Researcher: A tryptophan sits on a helix in this site, with tyrosines and phenylalanines on the strands and loops around it. The target is a DOMON-like domain-containing protein from Rhodocyclales, and the binder is a 63-residue minibinder.

Target: MSDLPTLHPLQPHAALPALAGLKLAAGFTWQTDGGLRLHYRLQGALDGLRLPPPARPEQTDGLWQHTCCEAFITEGAGSAYHEFNLAPSGAWAAYRFTDYRQRDTAWQPAAAPHISCRRDEDSLWLVADLPAPLLPAAPATASRLGLTAVIESRAGERSYWALQHAAPQADFHLSASFTLPLNRP

Starting binder: MAEREYTFEEFVEIAAKRSGRYSREEARKYAREFAEKRGIDLSRVPESELNRFLTLLFYEYMR

Predicted structure:
């Protein structure tokens, strides 16, 4: 099977243990209509995880309290960025920040992402389609992408996975964690 | 040997500084809520627990 997106390993942060044998990887592909497709693959013994059941694909706060894939997209080379939370249930959230953790509470997403999630015996695949109006509006020169996930065990413990961790505690908002360039083809 | 321990106010200061956004007063408020809800004693935080507690505080209260 050809793998059209390049998937990058996500690393669990050492501050919180992950279940043994779990591996995460994530990547992206640009869509011809200007949208961005995110791909997340979790491999391992999924029976040890707590996965939310399918739900209405609504904007929902607090998804990060349970198993949730996340993406961070900068507005060009500046300090502003967007955070997307993408749950296996189909629920989602989107936030804008003007600077590190400085949430723009007046901002609202212009469109909704679409999430599809498939589970095999030892794999979970989440694909999220972010339509172009949902993406930061600036021309994409120097924009960067961070890919992360929170994985909740059946015991209720969370592990925090990212392309790169840049602090002694898990902190997905650090710009050093946004390691993938997002140049439009 | 004995592990370094952080007082509540030291924990609050670290949280405020690392958040990049929250004042010491705000971080103190959230740290108290976090400690109460989770049943965690933040008056003596072992160094080995510091980053775990900070991660939980950030993701649950100081988003």
């Amino acid at each position: 099977m050809s793998d059209l997106p390049t998937l990058h390993p996500l690393q669990p942060h050492a501050a919180l243990p992950a279940l043994a044998g779990l591996k995460l990887a994530a990547g992206f592909t640009w869509q011809t209509d200007g949208g961005l497709r995110l791909h997340y693959r979790l491999q391992g013994a999924l029976d040890g995880l707590r996965l939310p059941p399918p739900a209405r694909p609504e904007q929902t706060d607090g998804l990060w309290q349970h198993t949730c894939c996340e993406a961070f997209i900068t507005e060009g080379a500046g300090s502003a960025y967007h955070e997307f939370n993408l749950a296996p249930s189909g629920a989602w959230a989107a936030y804008r920040f003007t600077d590190y953790r400085q949430r723009d509470t007046a901002w609202q997403p212009a469109a909704a992402p679409h999430i599809s999630c498939r589970r095999d015996e030892d794999s979970l695949w989440l694909v999220a389609d972010l339509p172009a109006p949902l993406l930061p509006a600036a021309p994409a020169t120097a924009s960067r992408l961070g890919l992360t996930a929170v994985i909740e065990s059946r015991a209720g413990e969370r592990s925090y996975w990212a392309l790169q961790h840049a602090a002694p505690q898990a902190d997905f908002h650090l710009s050093a964690s946004f390691t993938l360039p997002l140049n439009r083809p | 040997m004995a592990e370094r321990e952080y007082t509540f106010e030291e924990f609050v200061e670290i949280a405020a500084k690392r958040s990049g956004r929250y004042s010491r007063e705000e971080a103190r408020k959230y740290a108290r809520e976090f400690a109460e809800k989770r049943g965690i004693d933040l008056s003596r935080v072992p160094e080995s627990e510091l980053n775990r507690f900070l991660t939980l505080l950030f993701y649950e209260y100081m988003r």

How do they meet?

Modeller: Mainly through the binder's third helix, which lies against the target's Leu16, Trp64, Tyr160 and the loop from Pro168 to Phe172. The end of its first helix reaches target Tyr100 and Arg101. All structures and outcomes here are computed, with no experimental check. Each design is compared with the reference, the best binder so far.

Researcher: Would S19A/G20Y/R63L help or hurt the interaction?

Modeller: Hurt, badly, by prediction; no reliable pose emerges. Binder Ser19 and Gly20 only graze the target near Tyr100, while binder Arg63 rests on target Trp64 and forms a salt bridge with Glu83. Leucine cannot keep that bridge, but any of the edits could be responsible.

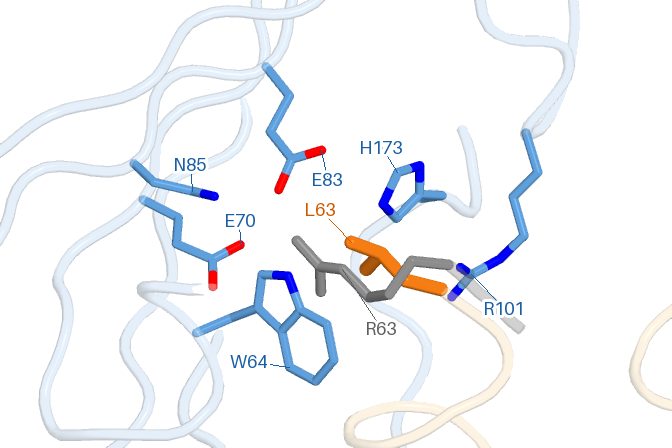
R63L near target Trp64 and Glu83, with the old side chain gray, the new one orange and target residues blue. These views use one predicted model apiece and draw its polar contacts as dashes; the text follows the consensus of the predictions, so the two can differ.

Researcher: Would Y59F outcompete the reference?

Modeller: No, it is predicted to lose heavily, with no convincing placement. Binder Tyr59 nestles among target Trp64, Tyr160 and Phe172 and hydrogen-bonds to the Phe172 backbone. Phenylalanine lacks only the hydroxyl, which suggests that this bond anchors the ring.

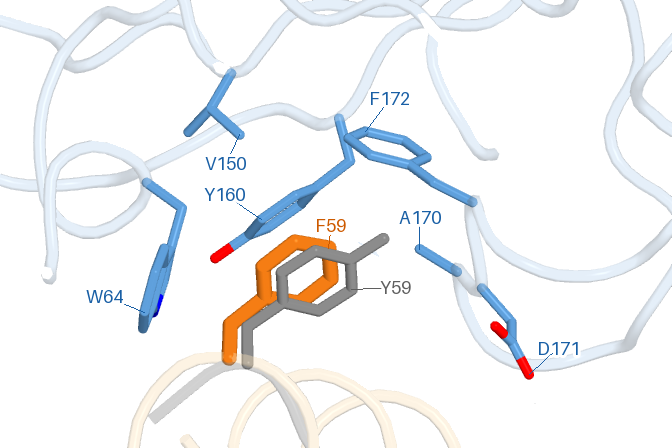
Y59F among target Trp64, Tyr160 and Phe172.

Researcher: How does L56M affect the favourability of binding?

Modeller: It drops sharply in the prediction, and the pose becomes uncertain. Binder Leu56, on the third helix, merely brushes target Tyr160, so its contacts don't explain the loss.

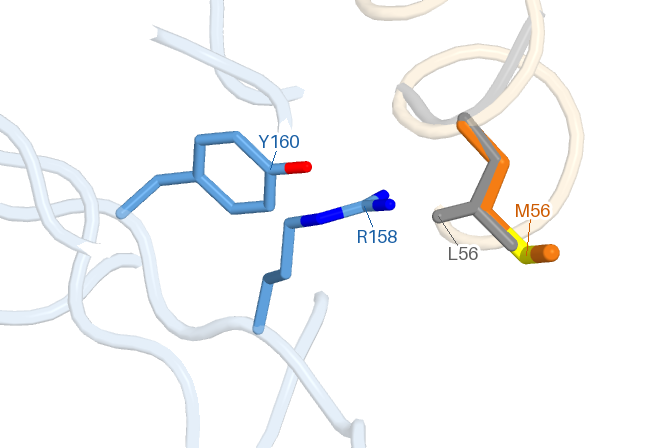
L56M beside target Arg158 and Tyr160.

Researcher: Is binding preserved with R18T/T55I/R63V?

Modeller: No, predicted binding is greatly reduced, leaving no dependable pose. Binder Arg18 touches target Pro168 and hydrogen-bonds to Tyr100 and Gln169. Binder Thr55 bonds to the target's Ala170 backbone. Shortening Arg18, removing that hydroxyl and giving up the Arg63 salt bridge could each contribute.

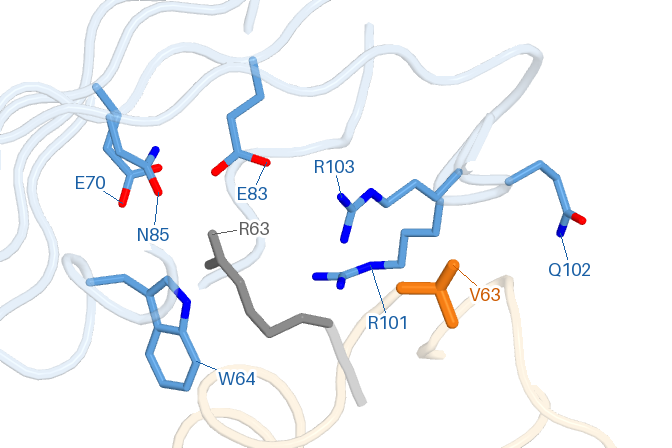
R63V near target Trp64 and Glu83.

Researcher: Is S19M/E60D/R63H worth synthesizing for tighter binding?

Modeller: Yes, it is predicted to bind better and becomes the reference. Binder Met19 barely reaches target Tyr100, and binder Asp60 keeps the salt bridge to target Arg158. The binder's terminal His63 stays on target Trp64, trading the Glu83 salt bridge for a hydrogen bond. Binder Tyr59 adds a backbone hydrogen bond to target Trp64 and contact with Ala170. The helix may sit more snugly, though no single edit can take the credit.

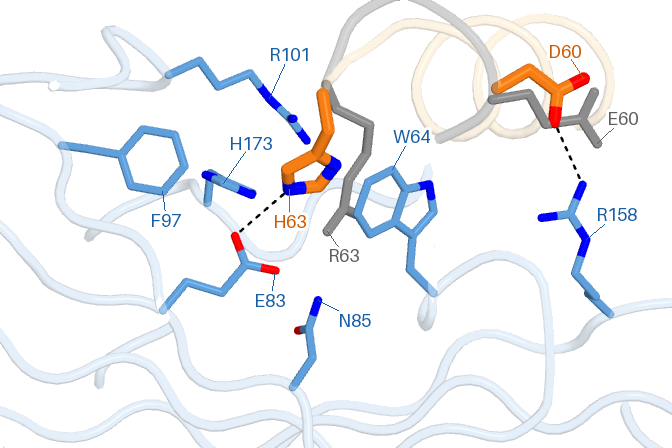
R63H and E60D with target Trp64, Glu83 and Arg158.

Researcher: I'm planning to introduce T55S. What happens to binding?

Modeller: Predicted binding decreases. Serine keeps the hydrogen bond to the target's Ala170 backbone and the contact with Leu16, but no longer reaches Tyr160. Binder Arg18 and Asn51 also lose touch with target Pro168 and Gln169, respectively. Threonine's methyl probably fills space that helps seat the helix.

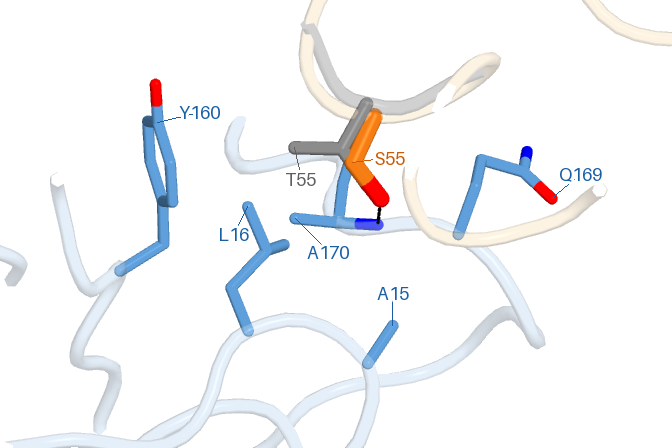
T55S among target Leu16, Tyr160 and Ala170.

Researcher: Does Y59F/D60Q/H63R help or hurt?

Modeller: It hurts predicted binding severely, and no trustworthy complex forms. Glutamine removes the charge paired with target Arg158, and arginine reverses part of the improved design. Y59F was already damaging alone, so this says little about either.

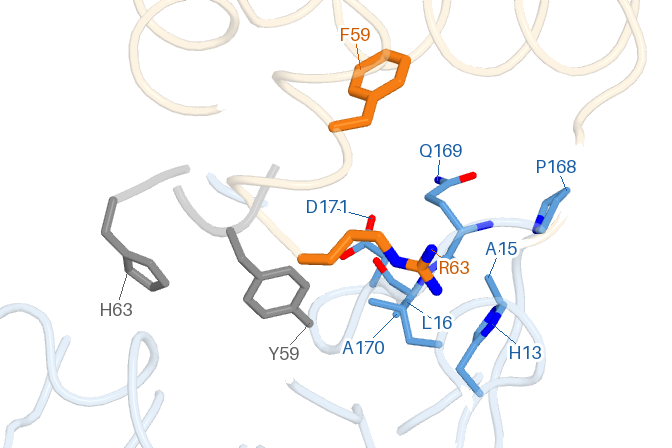
Y59F and H63R, with target residues including Gln169, Ala170 and Asp171.

Researcher: Could N51D outcompete the reference?

Modeller: No, the prediction has it losing. Binder Asn51, early in the third helix, lies against target Pro168 and Gln169; aspartate keeps only Pro168. The shapes are similar, so the charge may be unwelcome beside this loop.

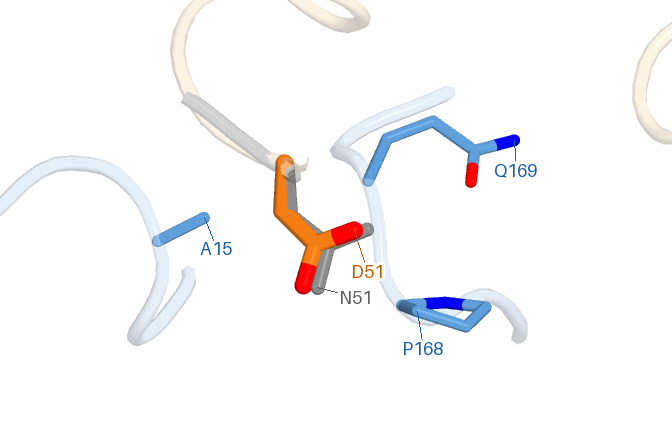
N51D beside target Pro168 and Gln169.

Researcher: How does N51L change the favourability of binding?

Modeller: It falls steeply in the prediction, with no settled pose. Leucine is uncharged, but bulkier and unable to hydrogen-bond through its side chain. Taken with aspartate, this suggests a preference for something small, polar and neutral.

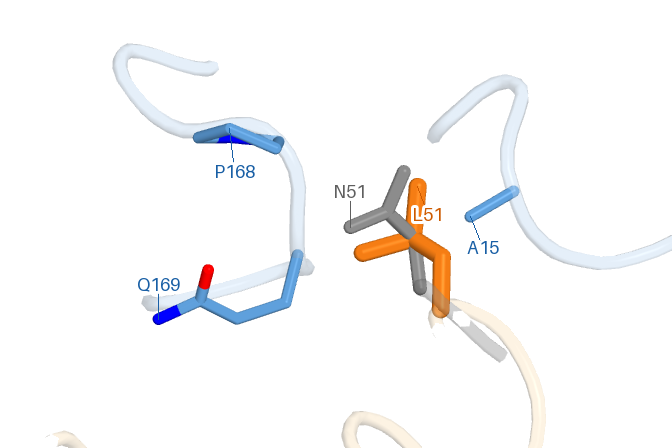
N51L beside target Ala15, Pro168 and Gln169.

Researcher: Does Y59P preserve binding?

Modeller: No, it is predicted to be far weaker, without a credible placement. Proline removes the ring lying among the target's aromatics and the hydroxyl that reaches Phe172. It may also distort the binder's helix.

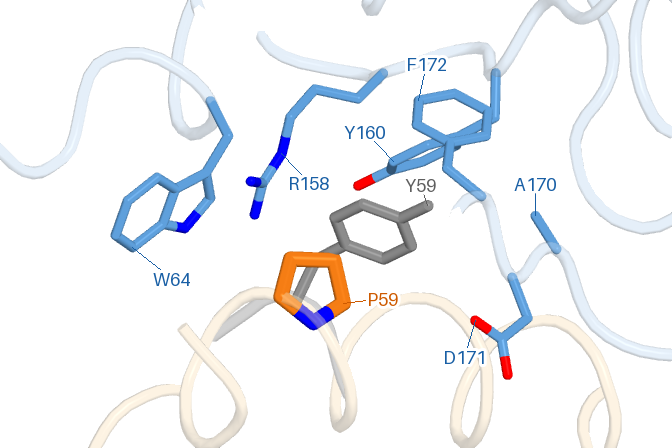
Y59P near target Trp64, Tyr160 and Phe172.

Researcher: Is R21Q/R38K/L54V worth making?

Modeller: No, it is expected to bind much worse, and its position is unresolved. In the reference, binder Arg21 lies on target Arg101, and binder Arg38, on the second helix, sits near the like-charged target Arg158. Lysine would keep that possible repulsion. At binder position 54, near target Gln169, valine suits a helix less well than leucine. These effects can't be separated.

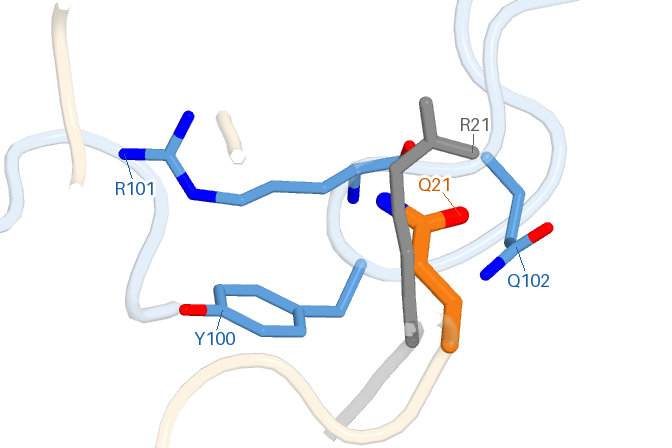
R21Q beside target Tyr100, Arg101 and Gln102.

Researcher: Suppose I introduce F58M. What happens?

Modeller: Predicted binding increases, and this becomes the reference. Binder Phe58 touches target Gln169; methionine keeps that contact and reaches Asp171. Binder His63 also gains packing against target Glu83 and Phe97. A flexible chain may follow this loop better than a rigid ring, letting the binder's end settle.

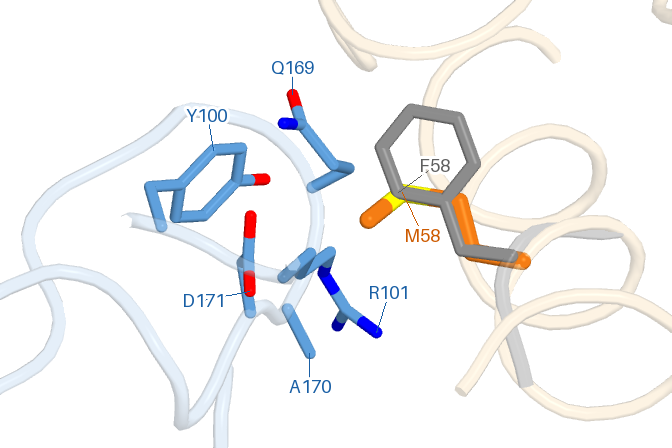
F58M beside target Gln169 and Asp171.

Researcher: Would T55S/Y59F/H63R help or hurt?

Modeller: Hurt, by a wide predicted margin, with no reliable pose. Binder His63 now contacts target Trp64, Glu83, Tyr95 and Phe97, a fit arginine might not reproduce. But the other edits each weaken predicted binding alone, so arginine's share is unknown.

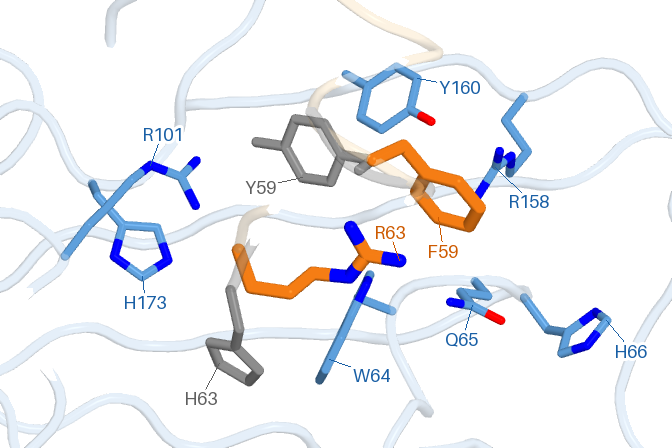
H63R and Y59F near target Trp64, Tyr160 and His173.

Researcher: Would M62Q outcompete the reference?

Modeller: Yes, it is predicted to win and takes over as the reference. Binder Met62, just past the third helix, leans on target Arg101. Glutamine hydrogen-bonds to that arginine and touches Trp64, so its amide seems the better partner. Binder Arg21 gains a bond to the target's Arg101 backbone, and binder His63 bonds through its backbone to target Arg103. These gains apparently outweigh binder Arg18 and Met58 losing their hold on target Gln169.

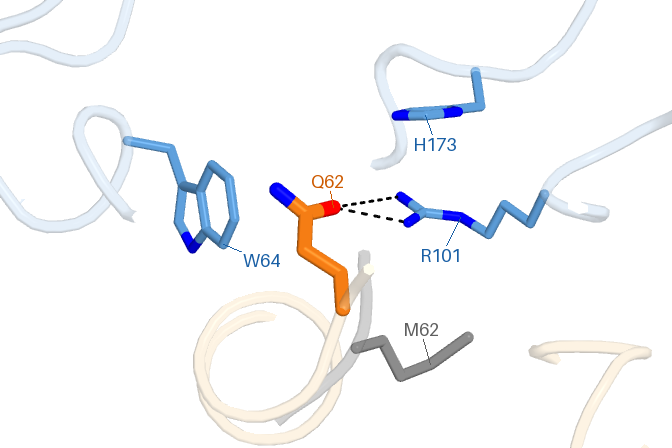
M62Q with target Trp64, Arg101 and His173.

Researcher: How is the favourability of binding affected by N51Q/M58E/Q62E?

Modeller: It goes far down in the prediction, and no clear pose remains. Binder Met58 lies against target Arg101 and Asp171, so glutamate there might be repelled by the aspartate. Glutamate at binder position 62 could in principle pair with target Arg101, while lengthening binder Asn51 disturbs a sensitive spot. The cause stays open.

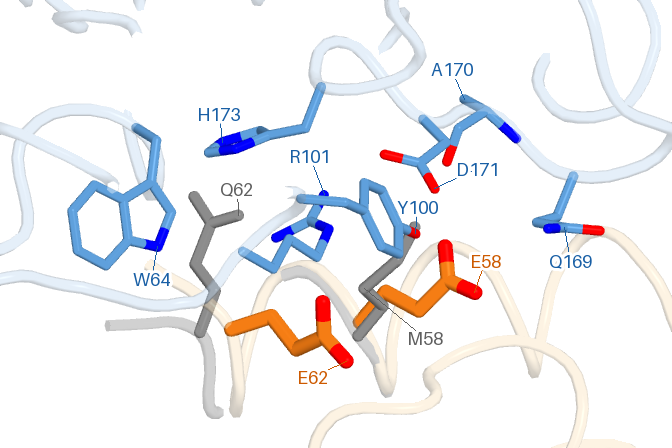
M58E and Q62E near target Trp64, Arg101 and Asp171.

Researcher: Is binding preserved with M19Y/Q62Y/H63M?

Modeller: No, predicted binding is much reduced, and the binder shifts. Binder Tyr19 rests on target Arg101 instead of bonding to Tyr100, and binder Tyr62 bonds to Arg101 through backbone but leaves Trp64. Binder Met63 moves toward target Tyr160 and Phe172, abandoning Glu83, Tyr95 and Phe97. Binder Arg52 and Thr55 come off target Leu16. The new contacts seem not to repay those lost.

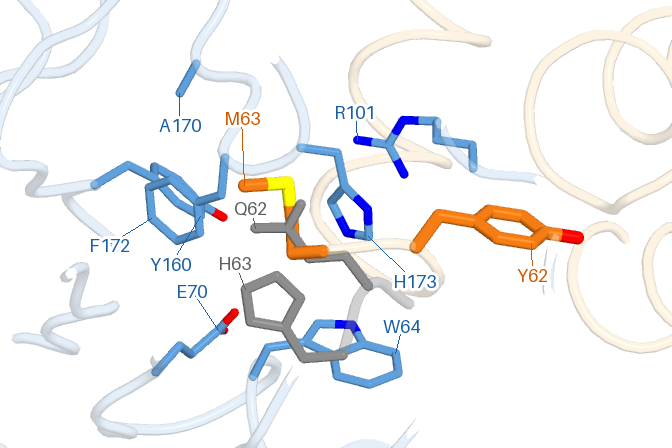
H63M and Q62Y with target Trp64, Arg101, Tyr160 and Phe172.

Researcher: Is L54N worth synthesizing?

Modeller: No, it is expected to bind far worse, with no believable placement. Binder Leu54 hardly touches target Gln169, so the interface offers little explanation. Leucine may support the binder's own fold, as asparagine is polar and a poor helix former.

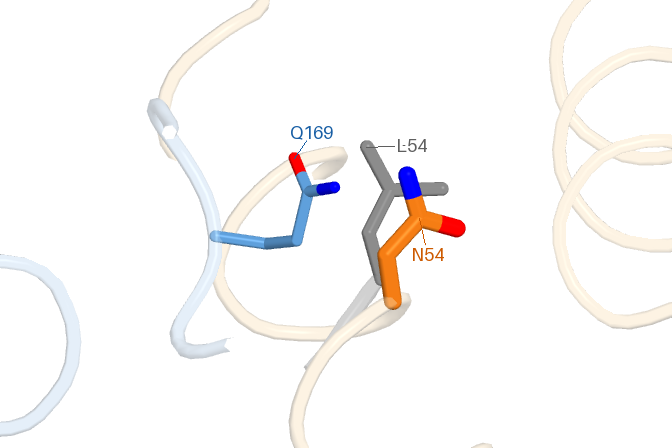
L54N beside target Gln169.

Researcher: If I introduce Y59V, what happens to binding?

Modeller: Predicted binding decreases greatly. Valine touches only target Tyr160, losing Trp64 and Phe172. Binder Arg18 regains bonds to target Tyr100 and Gln169, but binder Arg21 and Gln62 lose their bonds to target Arg101. As with the other replacements, both the ring and the hydroxyl appear to matter.

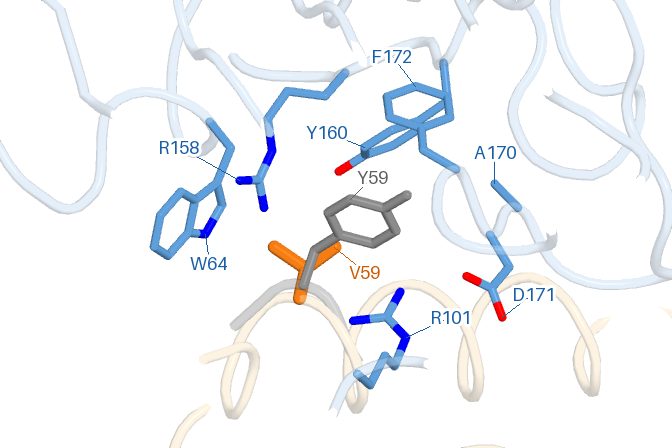
Y59V among target Trp64, Tyr160 and Phe172.

Researcher: Which design comes out best overall?

Modeller: The one carrying S19M/F58M/E60D/M62Q/R63H. It has a confidently modelled interface and is predicted to bind far better than the starting binder.

Final binder: MAEREYTFEEFVEIAAKRMGRYSREEARKYAREFAEKRGIDLSRVPESELNRFLTLLMYDYQH

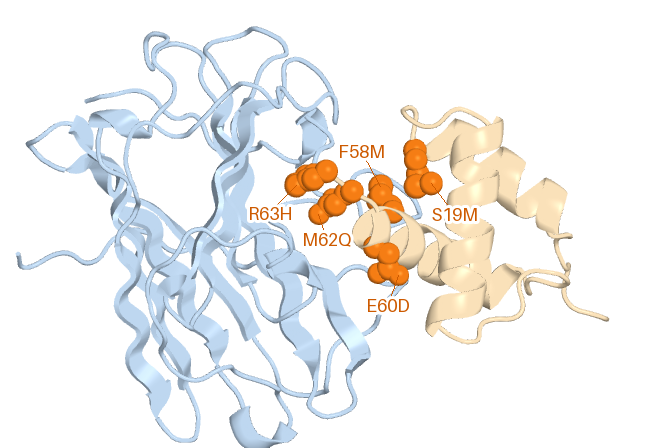
The final complex, with the target pale blue, the binder pale orange and side chains that differ from the start as orange spheres.

Researcher: What does this target want from a binder?

Modeller: The predictions favor a helix anchored by binder Tyr59, its ring among target Trp64, Tyr160 and Phe172 and its hydroxyl bonded to backbone. A turn earlier, binder Thr55 offers a hydroxyl to target Ala170 and a methyl for packing. They also favor a small neutral amide at binder position 51, flexible methionine at 58, and glutamine at 62 facing target Arg101. An acid at binder position 60 paired with target Arg158, and histidine at 63 between target Trp64 and Glu83, belong to the best design, though neither is tested alone.

The predictions argue against replacing binder Tyr59, trimming Thr55, or putting an acid or a greasy side chain at position 51. They also favor keeping binder Leu54 and Leu56, where substitutions are costly despite little direct contact with the target.